# A nanobody against a Helicobacter tetratricopeptide repeat protein

A tyrosine stands out from the largely helical face of this target, a tetratricopeptide repeat protein from Helicobacter. Around it lie small alanines and glycines, leucines, polar side chains and another tyrosine. The binder is a nanobody of 124 residues. All structures and binding effects described here are computed, and none has been measured.

Target sequence, possibly a single domain: MLVVLKKRVWQVVLLLAMALGVCYANSQAEEYYKMAKSYDENKDYSKALQYYQKAAEMGSANAYTDLGLMYAKGEGVAKDYSKALQYYQKAAEMGSADAYNKLGLMYDMGEGVEQDYS

Starting nanobody: QVKLEESGGGLVQAGGSLRLSCAASERLSDSYRMAWFRQAPGAEREFVAVIRLADGKTYYADSVKGRFTISRDNAKVTVYLQMNNLKREDTAVYFCAVFNFKLTDKDGRLKSYWGQGTQVTVSS

Predicted complex (target, then binder):
Amino acid sequence: MLVVLKKRVWQVVLLLAMALGVCYANSQAEEYYKMAKSYDENKDYSKALQYYQKAAEMGSANAYTDLGLMYAKGEGVAKDYSKALQYYQKAAEMGSADAYNKLGLMYDMGEGVEQDYS
Amino acid sequence: QVKLEESGGGLVQAGGSLRLSCAASERLSDSYRMAWFRQAPGAEREFVAVIRLADGKTYYADSVKGRFTISRDNAKVTVYLQMNNLKREDTAVYFCAVFNFKLTDKDGRLKSYWGQGTQVTVSS
């Protein structure tokens, strides 16, 4: 009986530690994202990139979207639409509505096959 | 080559409701996501809602969350947008789009297909 109660107490402690860890990760992701946005607005793209990457690693979908935008515009990095697409797709899979906005802006309005011009 | 046909647009009073439909010309695999976008005069096209065909998961723009519902017909290749409590700011041409996240075009963009759009006008 004491061994069973001890085991349940440790199980609850582990679950609470995991929940607190997720809480801290989400809070830190938001802080890094706000720092990145601030550097971006001040055109410090090197630091903006750095903090967007930290926020994305901590689970910020918005950071993935803004990383994609930096690659699409070539801000702080060489322009790369393939990387922009990969970042937008990641953010979209995480549920970012803004990522879908960016994906929509990348697409052509037409239907059918593009024709060559001589 | 997927063709999309929107219907259900029209004139409605503020606070009213409309239901848009988008029919695809062929069955869409689970790799597709079907979405609604809208474009007001002089504005960039903006995202409204998306449904992931693999599991039916949905995402919404903040401006429409709680008022609009995207859904699909399991027996048909049709997606719907139920628009409730319409506001003047919802006035736009609404476009149906499909994205295939497993395919890209030669320029590295996601493979997509778009409808011609249907006008929604919300009057006071």

Numbering runs sequentially along each chain and follows no antibody scheme. The central tyrosine is target Y100, approached by binder R33, F37, F47 and V50. The nanobody's CDR3 loop lies across target L85, Q89, A92, L103 and Y107. Each variant is compared with the parent sequence, the best design up to that point.

## S112D

Binder S112, in CDR3, rests against target Y107. Replacing it with aspartate is expected to hurt greatly.

The variant has no reliable binding pose. A charged carboxylate may be poorly suited to a place beside an aromatic ring, particularly with target D108 nearby.

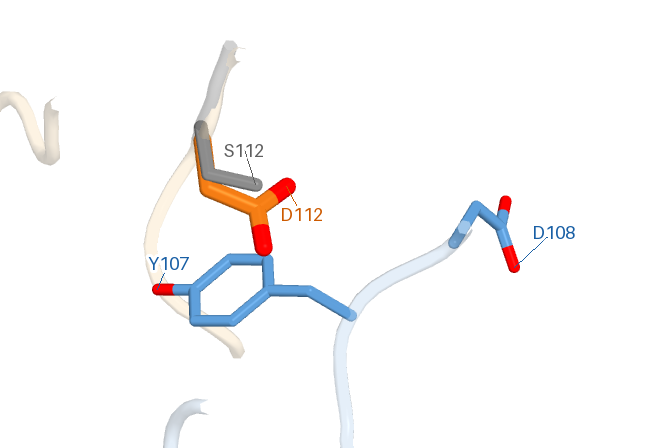
S112D laid onto the parent's pose near target Y107 and D108, with the old side chain gray, the new one orange and target residues blue. Only one of the repeated predictions is pictured each time, with dashes for its possible hydrogen bonds; a bond that most other predictions lack is treated as absent in the text.

## R33Q, V50P, R109S and L110D

Binder R33 hydrogen-bonds to target Y100, and V50 leans on the same residue. In CDR3, R109 grazes target L85, while L110 contacts L85, Q89 and Y107 and makes a backbone hydrogen bond to Y107. The variant scores far below the parent sequence.

Its position on the target is uncertain. Proline could distort a strand and aspartate could put charge into a nonpolar contact, but the mutations cannot be judged separately.

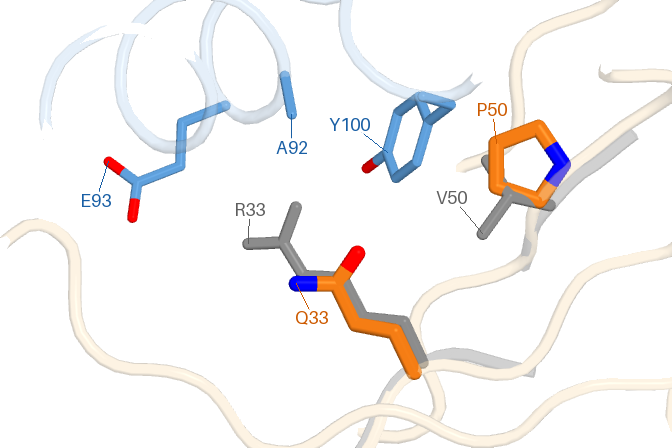
R33Q and V50P laid onto the parent's pose, with target A92, E93 and Y100.

## R33K, F101Y, R109Y and L110I

Binder R33, R109 and L110 change again from the same parent, now together with F101, which touches target Q89, A92 and L103 and hydrogen-bonds to Q89 through its backbone. Predicted binding is much weaker.

No dependable pose emerges, although most of these exchanges are conservative. The hydroxyl added at 101 may be hard to accommodate, though any of the mutations could be responsible.

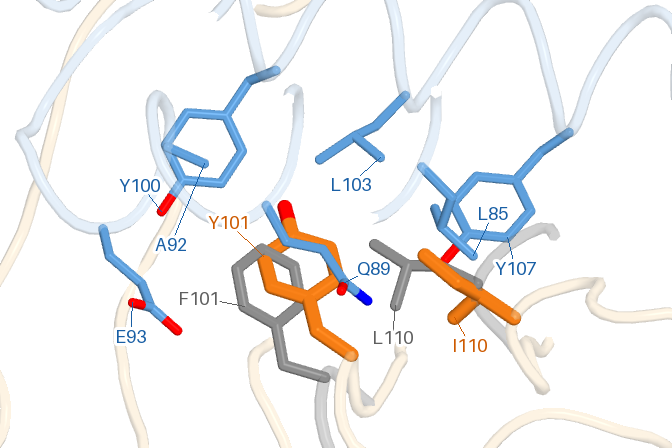
F101Y and L110I beside target L85, Q89, A92, L103 and Y107.

## Y59I

Binder Y59, in CDR2, lies against G95 in a target loop. The exchange for isoleucine is computed to be favorable, and this variant becomes the parent sequence.

I59 keeps the G95 contact and also reaches target A97. Glycine and alanine leave a shallow surface, which a compact aliphatic side chain probably fits better than a broad ring.

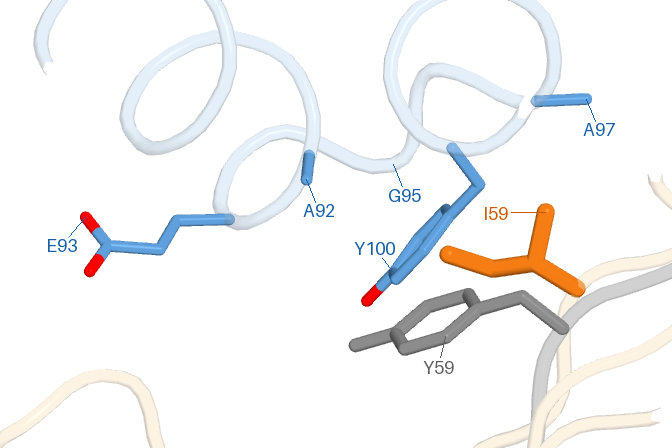
Y59I near target G95, A97 and Y100.

## F99Y, F101V, R109W and L110K

In the new parent, binder F99 touches target Y107, and F101 spans Q89, A92, E93, Y100 and L103. R109 forms a salt bridge with target E114, while L110 contacts Y107 through side chain and backbone. The variant is predicted to bind far more weakly.

It cannot be placed with confidence. Shrinking F101, removing the salt bridge and putting a charge at 110 are all plausible causes.

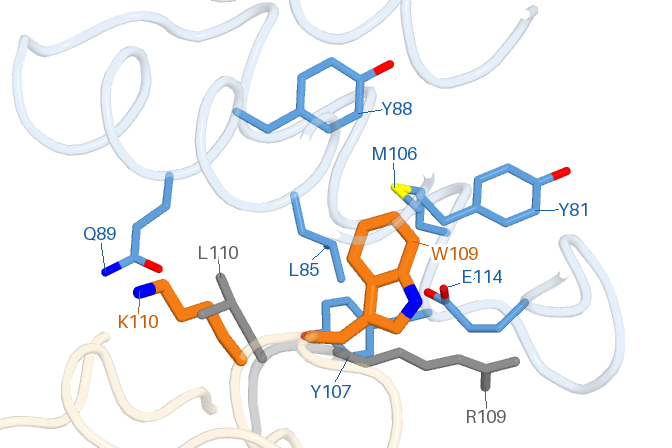
R109W and L110K laid onto the parent's pose, with target L85, Q89, Y107 and E114.

## K111V

Binder K111, in CDR3, has no lasting contact with the target. Valine here scores above the parent sequence, and the mutation is carried forward.

V111 makes no lasting contact either, and the model loses the contacts of binder F101 with target L103 and of the L110 side chain with target Y107. The interface does not explain the gain; an effect on loop shape is one possibility.

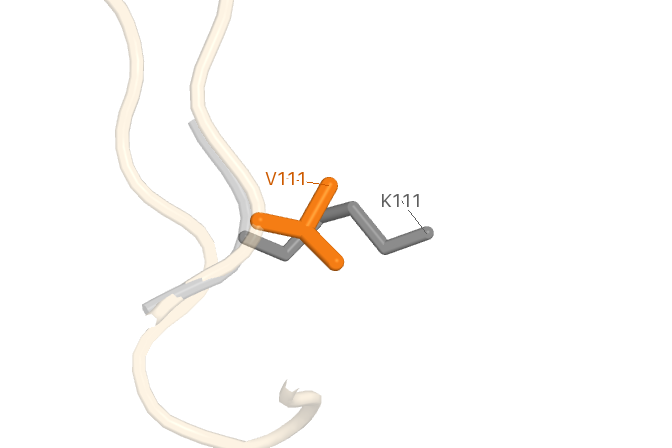
K111V, with no target residue close enough to be drawn.

## I59A, F99R, F101G and L110F

Binder I59 covers target G95 and A97, and F99 only brushes Y107. F101 lies along target Q89, A92, E93 and Y100, while L110 touches L103 and keeps its backbone bond to Y107. The combination is computed to be strongly unfavorable.

No trustworthy pose results. Alanine and glycine remove much nonpolar surface, and arginine and phenylalanine add charge and bulk, so several faults may coincide.

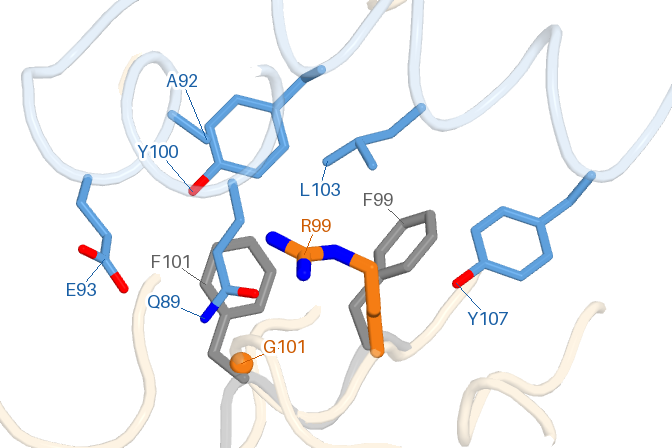
F101G and F99R laid onto the parent's pose, with target Q89, A92, Y100 and Y107.

## I59P

Binder I59, on target G95 and A97, now changes alone. With proline, predicted binding is far weaker.

P59 loses A97 and scarcely reaches G95. A new hydrogen bond from binder R52 to the backbone of target E93 does not compensate. Proline is short and lacks a backbone NH, so it probably both uncovers the patch and disturbs the nanobody's strand.

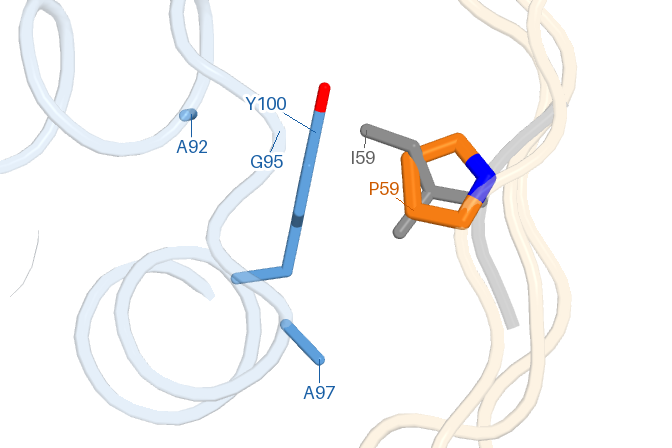
I59P near target G95, A97 and Y100.

## K57E, F99L, D107P and L110I

Binder K57 and D107 have no steady partners on the target. F99 grazes target Y107, and L110 touches L103 while its backbone bonds to Y107. The variant is predicted to bind more tightly, and all four mutations pass into the parent sequence.

E57 stays out of contact, but L99 meets target Y100, P107 settles against S82, L85 and Q86, and I110 adds L85 and Q89 to the contacts of leucine. Binder Q39 gains a hydrogen bond to target D108, the G108 backbone gains one to target Y107, and F101 regains L103. Lost are the contacts of binder F37 with Y100 and W114 with G104, and a salt bridge from R45 to D108.

CDR3 appears to seat more fully on the helices, though this variant cannot apportion the credit. L110I also appeared in an earlier, poorly scoring set, a reminder that a group's result is no verdict on each member.

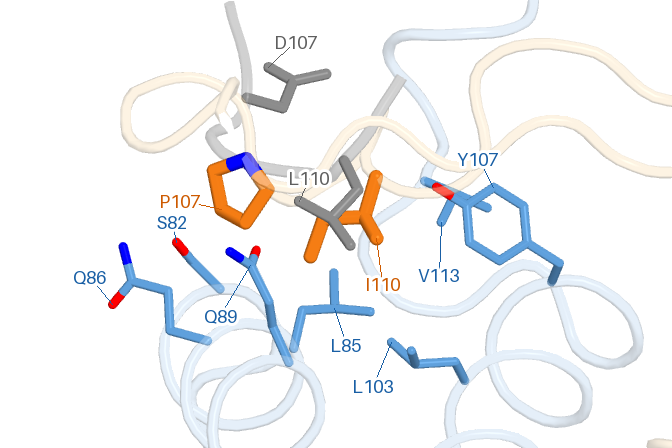
L110I and D107P with target S82, L85, Q86, Q89, L103 and Y107.

## L99V

Binder L99 rests on target Y100. Shortening it to valine is expected to hurt.

V99 hardly reaches the tyrosine, and the pose shifts. Binder I59 picks up Y100 and V111 picks up L103, but P107 leaves target S82 and Q86, and the bond from Q39 to D108 disappears. Leucine's extra length probably helps hold the loop in place.

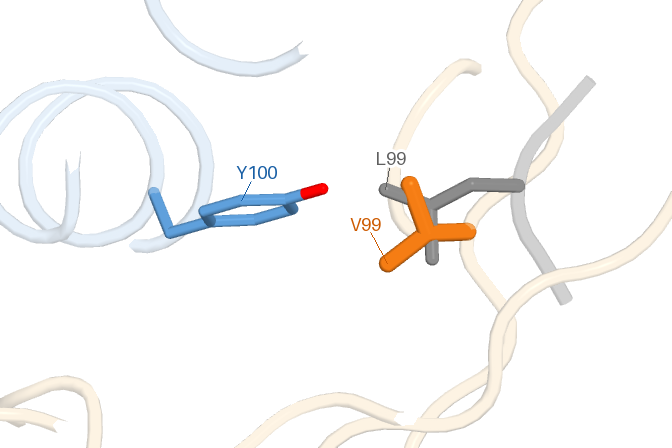
L99V beside target Y100.

## L99F

The same leucine on target Y100 reverts to the original phenylalanine. This variant scores below the parent sequence.

F99 still contacts Y100, binder F37 returns to it, and the R45 salt bridge with target D108 reappears. P107 trades its side-chain contact with target S82 for a backbone hydrogen bond. However, F101 loses Y100 and Q39 loses D108. The ring may crowd its neighbors; together with valine, it suggests a preference for intermediate size.

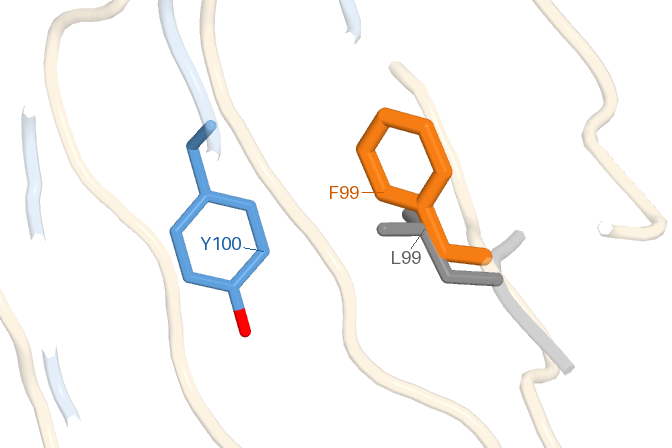
L99F beside target Y100.

## I110V

Binder I110 contacts target L85, Q89 and L103, with a backbone hydrogen bond to Y107. Predicted binding is weaker with valine.

V110 only skims Q89 and L103 and loses L85 and the backbone bond. Binder P107 also loses target Q86, and Q39 loses D108. The missing carbon seems to be needed to fill the space between the helices.

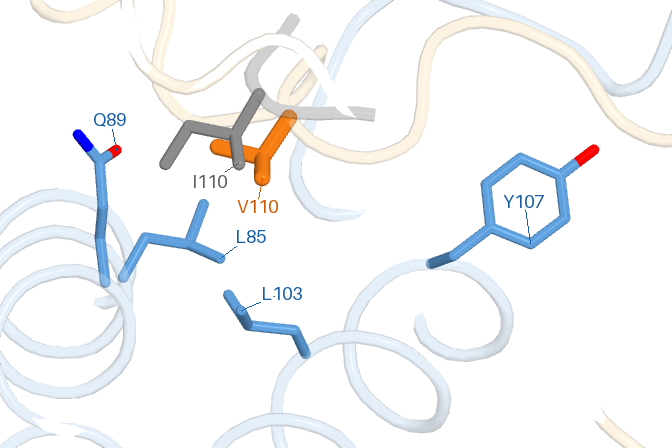
I110V among target L85, Q89, L103 and Y107.

## P107Y

Binder P107 sits against target S82, L85 and Q86. Tyrosine in its place is computed to be highly unfavorable.

The new side chain finds no stable partner. Although binder I110 gains side-chain contact with target Y107, the backbone bonds from G108 and V111 to that residue vanish, as does the bond from Q39 to D108. Proline probably supplies both a close fit and a bend that positions the following backbone.

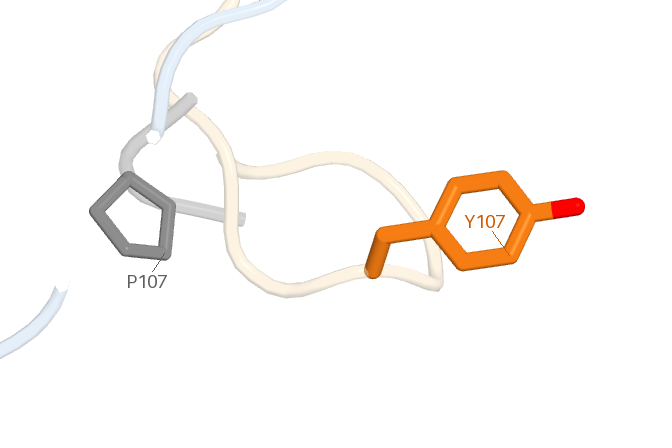
P107Y with the earlier binder laid onto the variant's pose and no target residue close enough to be drawn.

## I59L

Binder I59, over target G95 and A97, is exchanged for its isomer. The variant scores about level with the parent sequence, which is retained.

L59 keeps both contacts and adds target Y100. Aliphatic size seems to matter more here than branching, and an added contact need not bring a predicted gain.

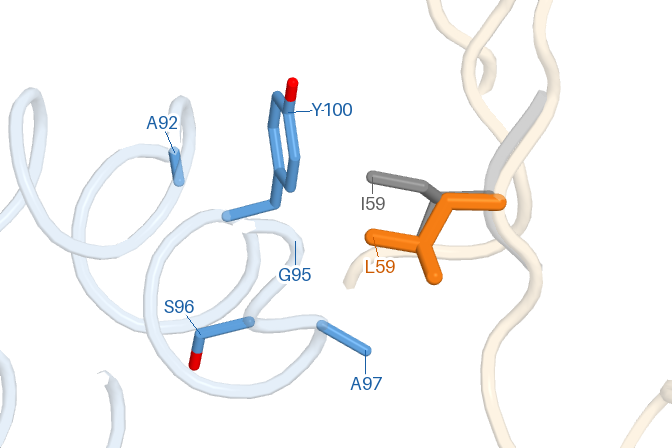
I59L near target G95, A97 and Y100.

## R33L

Binder R33, in CDR1, hydrogen-bonds to target Y100. Leucine leaves predicted binding essentially unchanged and is not adopted.

L33 is only marginally in contact with Y100. Binder I59 gains that tyrosine, while F101 loses target L103. The hydrogen bond may contribute little because water can replace it, or the rearrangement may offset its loss.

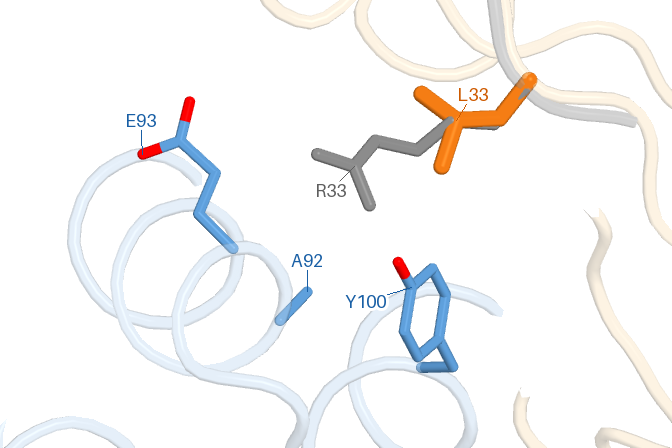
R33L with target A92, E93 and Y100.

## G108N

Binder G108 makes a backbone hydrogen bond to target Y107. Asparagine is computed to be about neutral, so glycine stays.

N108 preserves the bond, touches target V113 and E114, and forms a hydrogen bond between its own backbone and that of E114. Meanwhile binder P107 loses target L85. The gains and the loss may cancel.

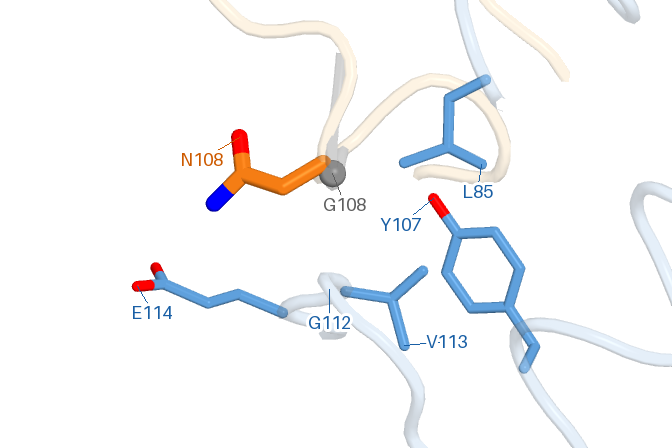
G108N with target L85, Y107, V113 and E114.

## F101N, P107Y, G108V and I110L

Binder F101 spans target Q89, A92, E93, Y100 and L103, and P107 covers S82, L85 and Q86. G108 and I110 bond to target Y107 through their backbones, with I110 also touching L85, Q89 and L103. The variant scores far below the parent sequence.

Its binding mode is unresolved. P107Y alone carries a large predicted penalty and could account for this, leaving the other effects unknown.

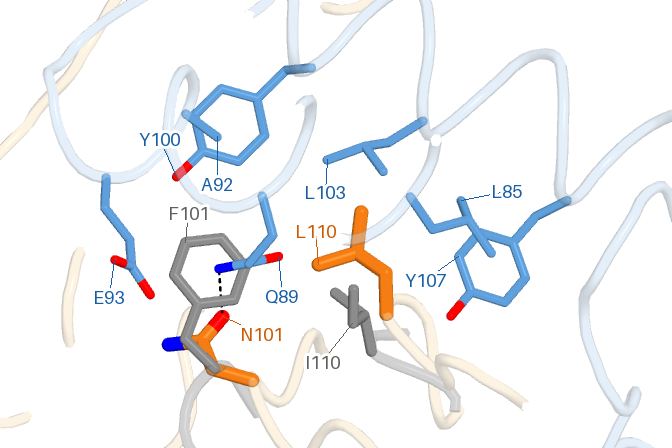
F101N and I110L with target L85, Q89, A92, Y100, L103 and Y107.

## What the target asks of a binder

The best design carries K57E, Y59I, F99L, D107P, L110I and K111V. It scores far above the starting nanobody, and its predicted interface is confident.

Final sequence: QVKLEESGGGLVQAGGSLRLSCAASERLSDSYRMAWFRQAPGAEREFVAVIRLADGETIYADSVKGRFTISRDNAKVTVYLQMNNLKREDTAVYFCAVLNFKLTDKPGRIVSYWGQGTQVTVSS

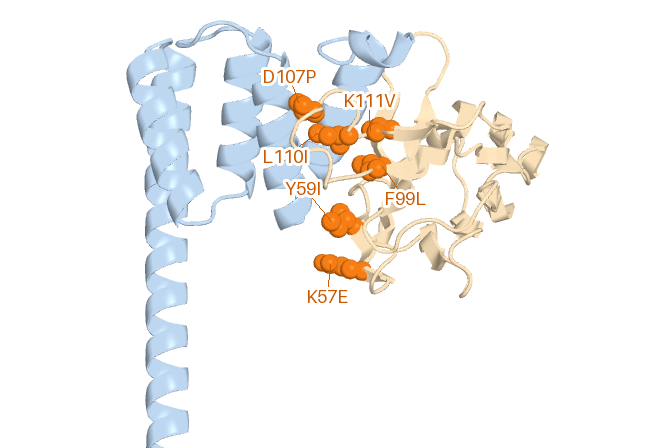
The final complex, with the target pale blue, the binder pale orange and side chains that differ from the start as orange spheres.

The predictions favor nonpolar side chains of closely matched size. Around target Y100 sit binder F47, V50, L99 and F101, with leucine preferred at 99 over valine or phenylalanine. The shallow patch at target G95 and A97 takes isoleucine or leucine at 59. Target S82, L85 and Q86 suit proline at 107, and L85, Q89 and L103 suit isoleucine at 110 better than valine.

Polar recognition comes largely from the binder's backbone, which bonds to target Y107 at positions 108, 110 and 111. Binder Q39 adds a bond to target D108, while the bond from R33 appears dispensable. Valine is favored over lysine at 111 for reasons that remain unclear.

The predictions argue against aspartate at binder position 112, proline at 59 and tyrosine at 107. Keeping F101 is also prudent: every variant that replaces it scores far lower, although none changes it alone.